The target is galactose-6-phosphate isomerase subunit LacA from Candidatus Hepatoplasma crinochetorum: MKIFIVSKDRFQGYSNNLKNYLEKRLRKDVEIFLFEDELAYLKKVTEISRKIVEKNGEDRLITIDESGGLGFAASAKVKKMIVAQCADEHSAHMTREHNNAMGIALGANITSIYLAKEIARLFLETKFAAGRHMIRIDMLNKLA

The starting design is a 78-residue minibinder: MALFFSESFSSSGDDQVLIVIEPNDDDDDDDDDDDDNNLYLIIFFNTGSGSHVIVMRLSDLSLEQILEIFRNVRSFLQ

In silico complex, binder last:
Amino acid sequence: MKIFIVSKDRFQGYSNNLKNYLEKRLRKDVEIFLFEDELAYLKKVTEISRKIVEKNGEDRLITIDESGGLGFAASAKVKKMIVAQCADEHSAHMTREHNNAMGIALGANITSIYLAKEIARLFLETKFAAGRHMIRIDMLNKLA
Amino acid sequence: MALFFSESFSSSGDDQVLIVIEPNDDDDDDDDDDDDNNLYLIIFFNTGSGSHVIVMRLSDLSLEQILEIFRNVRSFLQ
Repeated sequence: MKIFIVSKDRFQGYSNNLKNYLEKRLRKDVEIFLFEDELAYLKKVTEISRKIVEKNGEDRLITIDESGGLGFAASAKVKKMIVAQCADEHSAHMTREHNNAMGIALGANITSIYLAKEIARLFLETKFAAGRHMIRIDMLNKLA
Repeated sequence: MALFFSESFSSSGDDQVLIVIEPNDDDDDDDDDDDDNNLYLIIFFNTGSGSHVIVMRLSDLSLEQILEIFRNVRSFLQ
């Protein structure tokens, strides 16, 4: 599993802080891409999203811009790409319920770096545990 | 759980803009085994002249158009 951070350069402090945290926590390399040009940022987001889909969704994408909107929109344009907006701890918990989510979009102007670390950790660690699979089925039954 | 995005912009005045990206709820694609979503970019804006809504299918927009939309919304509010 490879982890990609695609970020606007203006948030390089935020994004590098997140990268370093995740590398230490997960003991995995995190590749970071920083862009001053907004169109280049969007193009890289779609490029990485396509590569993730082509690898059967094994890799993970984290986008970082002002609100998360541009990263979300660019990633969501890619067929079969599943991206979630995560702004708080509740959204991070709901992202655990979406075991098909291959990416998250973070807004550096909305979500503190401390909360972003929790969101990203939960997104990356909370895959397909058997107990969580049972809980997900039970929740769907109650909603129907 | 629905995958969606929303962002609101407001000025110091009464003008407000809300951008939403969401699937179309009228689809009835209840047994769809593809991960494809029909996503729409929806802009709600309130101005002194009234309330307005613009609806665009995300698949119909280029990256350049998406960027221009976000920039124009932010510029509209200052």

The site has a helical side, including target E38, L39, L42 and G69 to K77, next to a stretch running from target K79 to Q85. The binder lays its helix across the helical side and brings its first strand alongside target S67 and Q85. Structures and outcomes alike are computed, with each mutation's effect inferred from a model rather than measured. Every trial is made on, and compared with, the best design so far, which I'll call the parent sequence.

With D35F in place, the binder appears to match the parent sequence in predicted binding. The aspartate sits in an acidic loop with no stable target contact, while the phenylalanine leans on target K80. A ring can rest against a lysine's hydrocarbon stem, but this contact seems to add little, and the mutation is not kept.

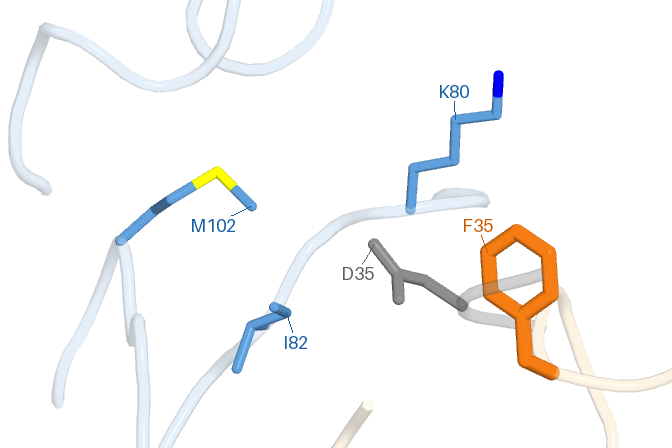
D35F near target K80, I82 and M102, with the old side chain in gray, the new one in orange and target residues in blue. Dashes in these pictures mark polar contacts in a single prediction; the text counts only contacts that most of the models share.

Per the model, E7V/L58F/L63I/E64K probably impairs recognition of the target severely. In the parent sequence, strand residue E7 hydrogen-bonds to target S67, and loop residue L58 lies against target A76 and K77. On the helix, L63 nestles among target L42, K43, T46 and A74, and E64 touches target L39. The variant cannot be placed reliably, and no single mutation can be blamed.

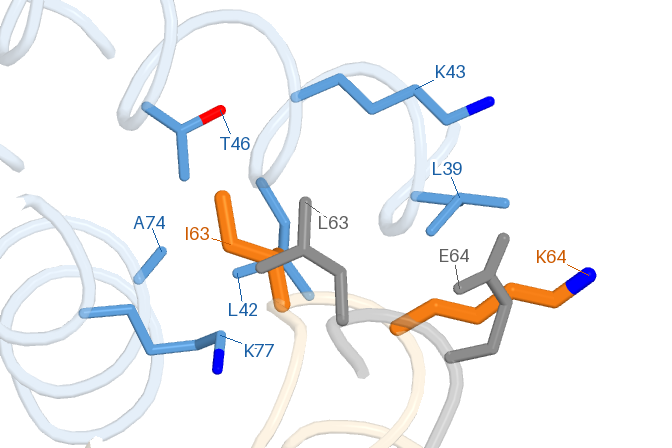
L63I and E64K, laid onto the earlier pose, with target L39, L42, K43, T46, A74 and K77.

L61F is a predicted loss for binding. This loop residue hydrogen-bonds to target K77 through backbone, and the bond survives. However, the binder shifts, separating its L3 from target A84 and its F5 from target G69. My inference is that the larger ring is accommodated at the expense of contacts elsewhere.

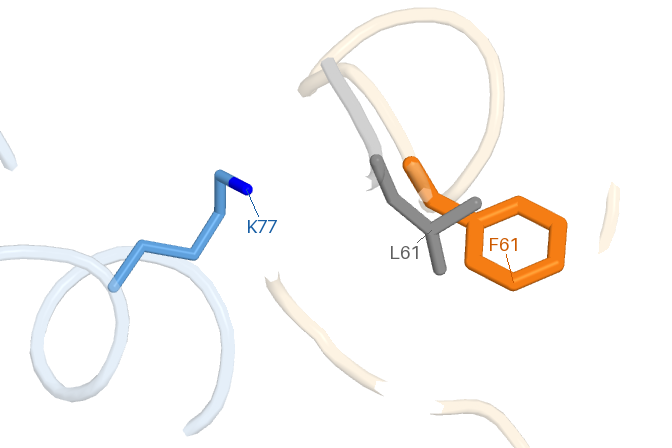
L61F beside target K77.

Assessed in the model, D36S/L58F/E64L/R74V falls far below the parent sequence. Loop residue D36 has no stable contact to lose, but the L58 and E64 contacts are disturbed again. The helix also gives up R74, which pairs with target E66 and hydrogen-bonds to target S67, albeit near the positive target K8. No trustworthy pose emerges. Both multiple mutants so far change L58 and E64, which is suggestive but isolates neither.

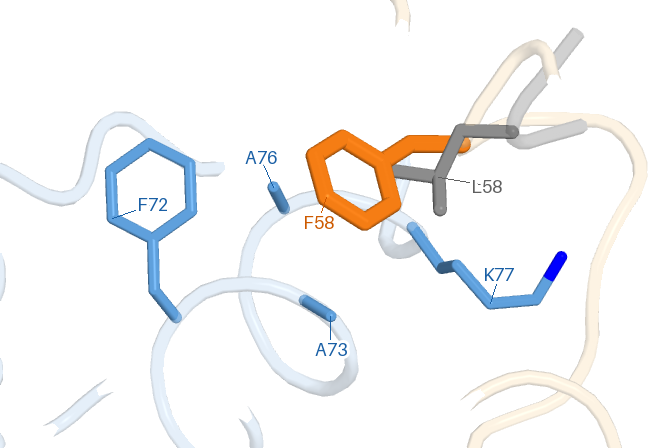
L58F, laid onto the earlier pose, with target F72, A73, A76 and K77.

With R71K, predicted binding stays level with the parent sequence. The helix arginine forms a salt bridge with target E38, which the shorter lysine only grazes. Meanwhile, binder M1 gains a backbone hydrogen bond with target M81, and binder A2 meets target A76. Either the bridge matters little or these gains offset it. The arginine stays.

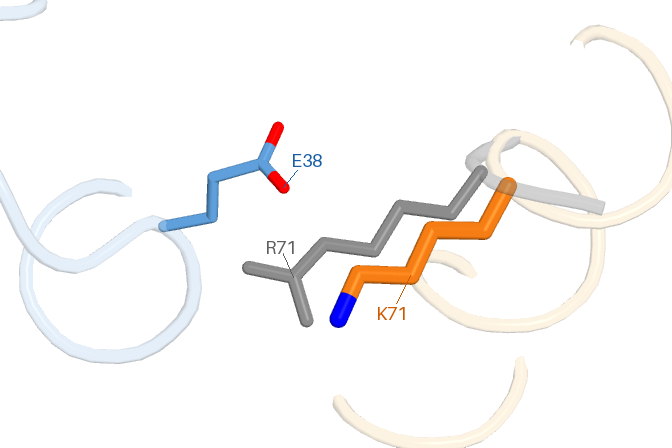
R71K beside target E38.

According to the model, E7V probably enhances recognition of the target greatly. Valine gives up the hydrogen bond to target S67 but still rests against that residue, and binder F9 now reaches it too. Valine's branched side chain suits a strand, and removing a negative charge near target E66 may also help. The earlier collapse of a variant containing E7V evidently says little about this mutation alone. It joins the parent sequence.

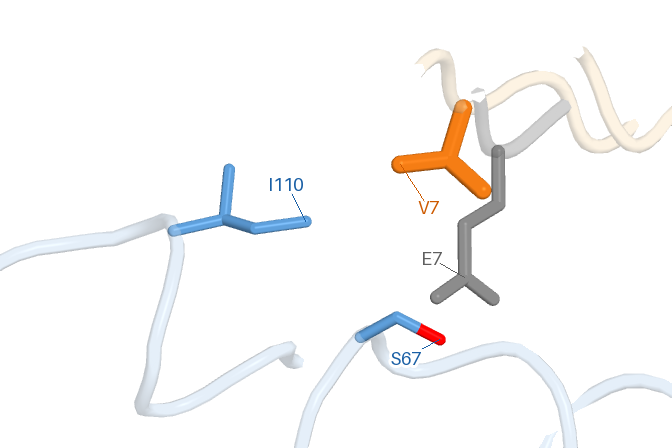
E7V with target S67 and I110.

F5P is a large loss for predicted binding. The phenylalanine on the first strand covers target G68, G69, F72 and Q85, whereas proline only brushes Q85. The pose moves, and although binder L58 picks up target A73, the backbone hydrogen bond from binder S6 to target Q85 disappears. Glycines leave room for a flat ring, so losing that ring is a likely cause. Proline's missing backbone NH may add to the damage.

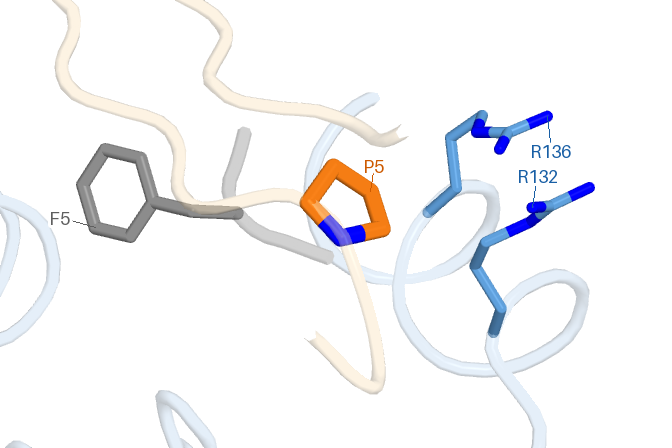
F5P, with the old binder laid onto the new pose and target R132 and R136 drawn.

When D33E is assessed, the binder is predicted to perform like the parent sequence. Neither acid holds a target contact from this loop position. A salt bridge that the parent sequence makes between binder D35 and target K79 disappears at no apparent cost. The mutation is left out.

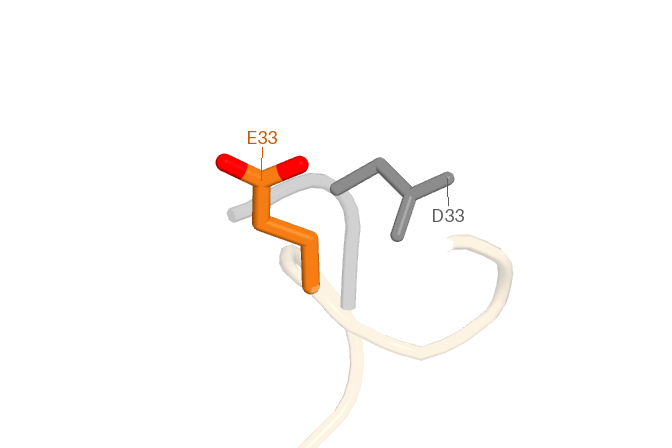
D33E, with the old binder laid onto the new pose and no target residue near enough to draw.

With D34E, the modelled binder again appears to match the parent sequence. The aspartate skims target K79, and the glutamate has no lasting contact. The D35 bridge goes again, while binder F5 gains target S67 and binder L39 gains target A76. The exact pairing of this loop seems unimportant, and D34 stays.

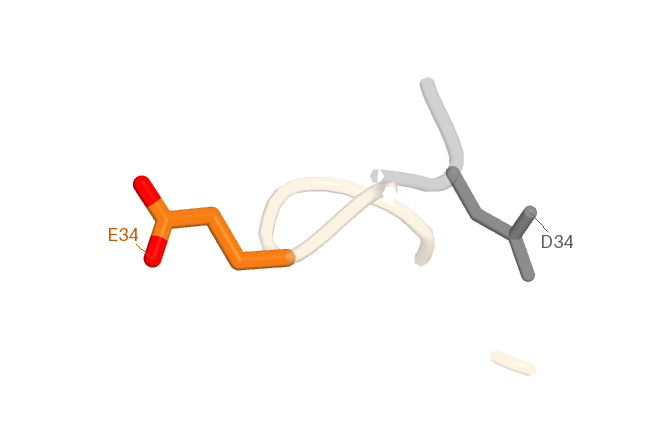
D34E, with the old binder laid onto the new pose and no target residue within drawing range.

The model says F5T probably impairs recognition badly. Threonine keeps none of the ring's contacts with target G68, G69, F72 and Q85, and binder V7 comes away from target S67. Since threonine is comfortable in strands, proline's backbone cannot be the whole story at this position. The common factor is the loss of a large aromatic side chain.

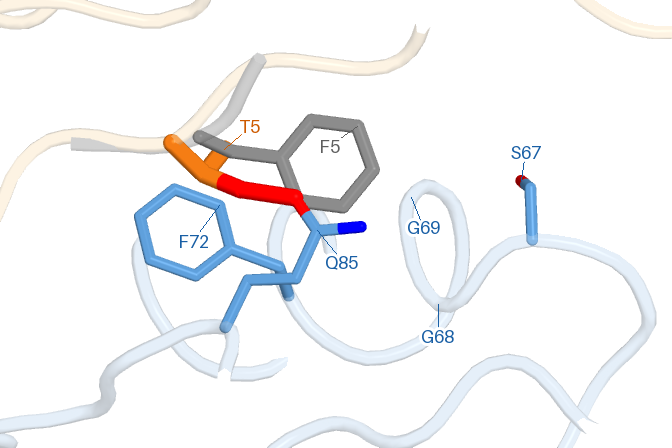
F5T with target S67, G68, G69, F72 and Q85.

F4H is a predicted gain for binding. Both rings sit just ahead of the first strand and make only glancing contact with target F72 and Q85, so the contacts don't explain the result. A more polar ring may simply suit a position at the rim. H4 is carried forward alongside V7.

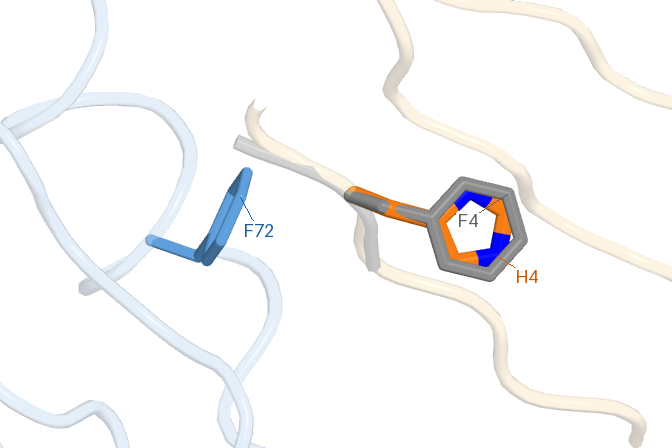
F4H beside target F72.

Assessing S6E gives a binder with about the same predicted binding as the parent sequence. Serine and glutamate both keep the backbone hydrogen bond to target Q85. A bond made through the main chain can plausibly tolerate quite different side chains. The serine is retained.

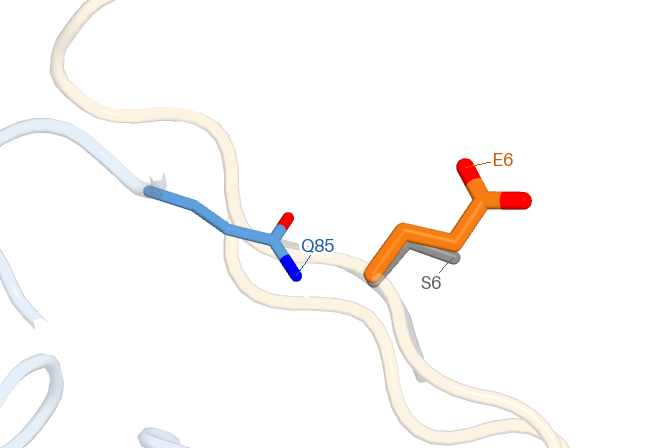
S6E beside target Q85.

With I21T/L63V/I66L/R71M, the binder appears to bind far worse than the parent sequence in the model. I21, on the second strand, normally lies against target F72 and A73. On the helix, L63 fills the patch around target L42 and A74, I66 meets target A73 and K77, and R71 pairs with target E38. The variant has no dependable pose. Shrinking or reshaping several hydrophobic contacts while removing a charge could explain that, though their shares can't be separated.

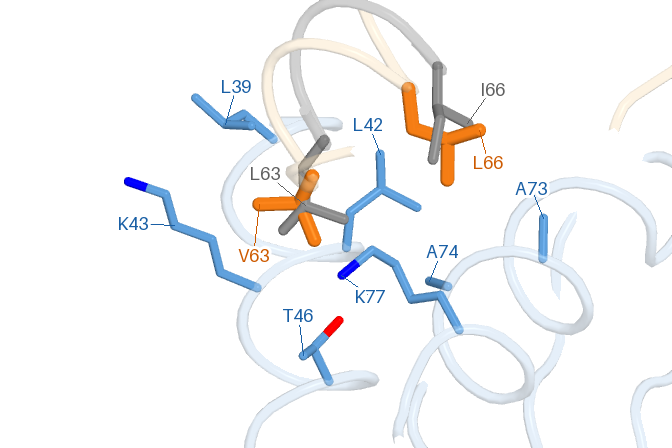
L63V and I66L with target L39, L42, K43, T46, A73, A74 and K77.

Per the model, D33E, now on the parent sequence containing H4, probably leaves recognition intact. The aspartate has no stable partner, and the longer glutamate just reaches target K79. So light a touch seems to count for little, and the mutation is not adopted.

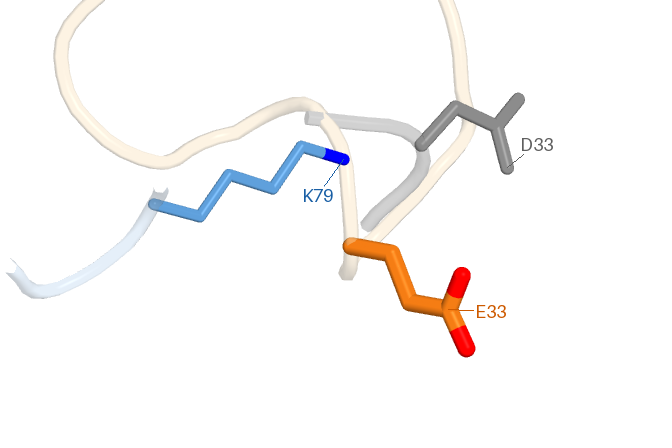
D33E near target K79, with the old binder laid onto the new pose.

E64V is a major loss for predicted binding. The glutamate lies against target L39, so a hydrophobic replacement might look attractive, yet the model can no longer settle on a pose. Valine is short and a poor helix former. Still, lysine and leucine suit helices and also appeared here in variants that collapsed, though alongside other mutations. Glutamate itself may matter, perhaps through its reach and charge, but its packing contact alone doesn't explain so large an effect.

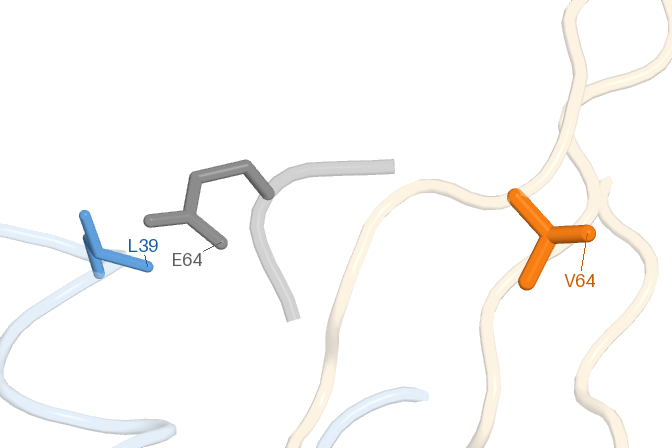
E64V, laid onto the earlier pose, beside target L39.

Assessed together, M1Q/F9L/D36N/S59K gives a binder predicted to outperform the parent sequence. At the N-terminus, Q1 loses methionine's faint contact with target N99. On the strand, L9 only skims target S67 and I110, where F9 rested against S67. In the loops, position 36 trades a light touch on target K79 for one on M81, and position 59 stays at the fringe of target K77. Binder N37 also loses hydrogen bonds to the backbone of target A76 and V78. These contacts don't account for the gain, and no one mutation can take the credit. All four are kept.

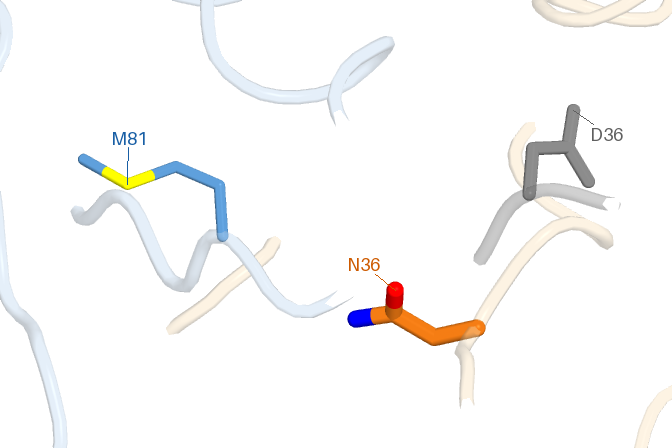
D36N near target M81, with the old binder laid onto the new pose.

That makes M1Q/F4H/E7V/F9L/D36N/S59K the best design overall, with a confidently modelled interface and predicted binding far better than the start: QALHFSVSLSSSGDDQVLIVIEPNDDDDDDDDDDDNNNLYLIIFFNTGSGSHVIVMRLKDLSLEQILEIFRNVRSFLQ

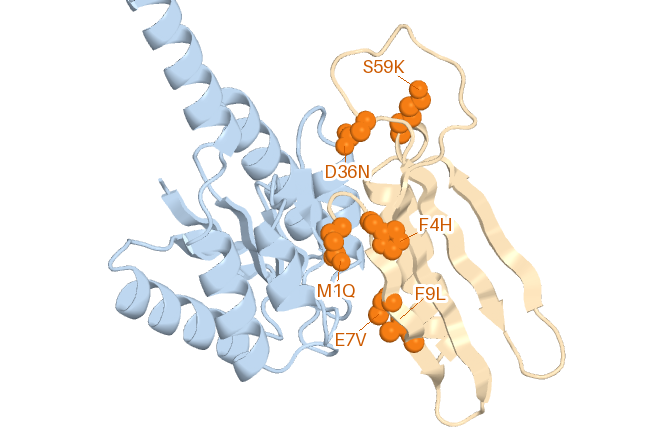
The final complex, with the target in pale blue, the binder in pale orange and the side chains that differ from the start as orange spheres.

For this target, the predictions favor a binder with an aromatic ring at position 5, covering target G68, G69 and F72. They favor valine over glutamate at 7, against target S67 and I110, and histidine over phenylalanine at 4. Backbone hydrogen bonds tie binder L3 to target V83 and binder S6 to target Q85, with some side-chain freedom at 6.

On the helical side, the favored design keeps hydrophobic I21, L58, L63, I66, L67 and F70 against the surface around target L39, L42, L70, A73 and A74, though none was tested alone. It also keeps E64 against target L39, and R71 and R74 paired with target E38, with lysine tolerated at 71.

The predictions argue against proline or threonine at binder position 5, phenylalanine at 61, valine at 64, and changing several of these packing residues at once. Single swaps in the acidic loop at 33 to 35 make little predicted difference.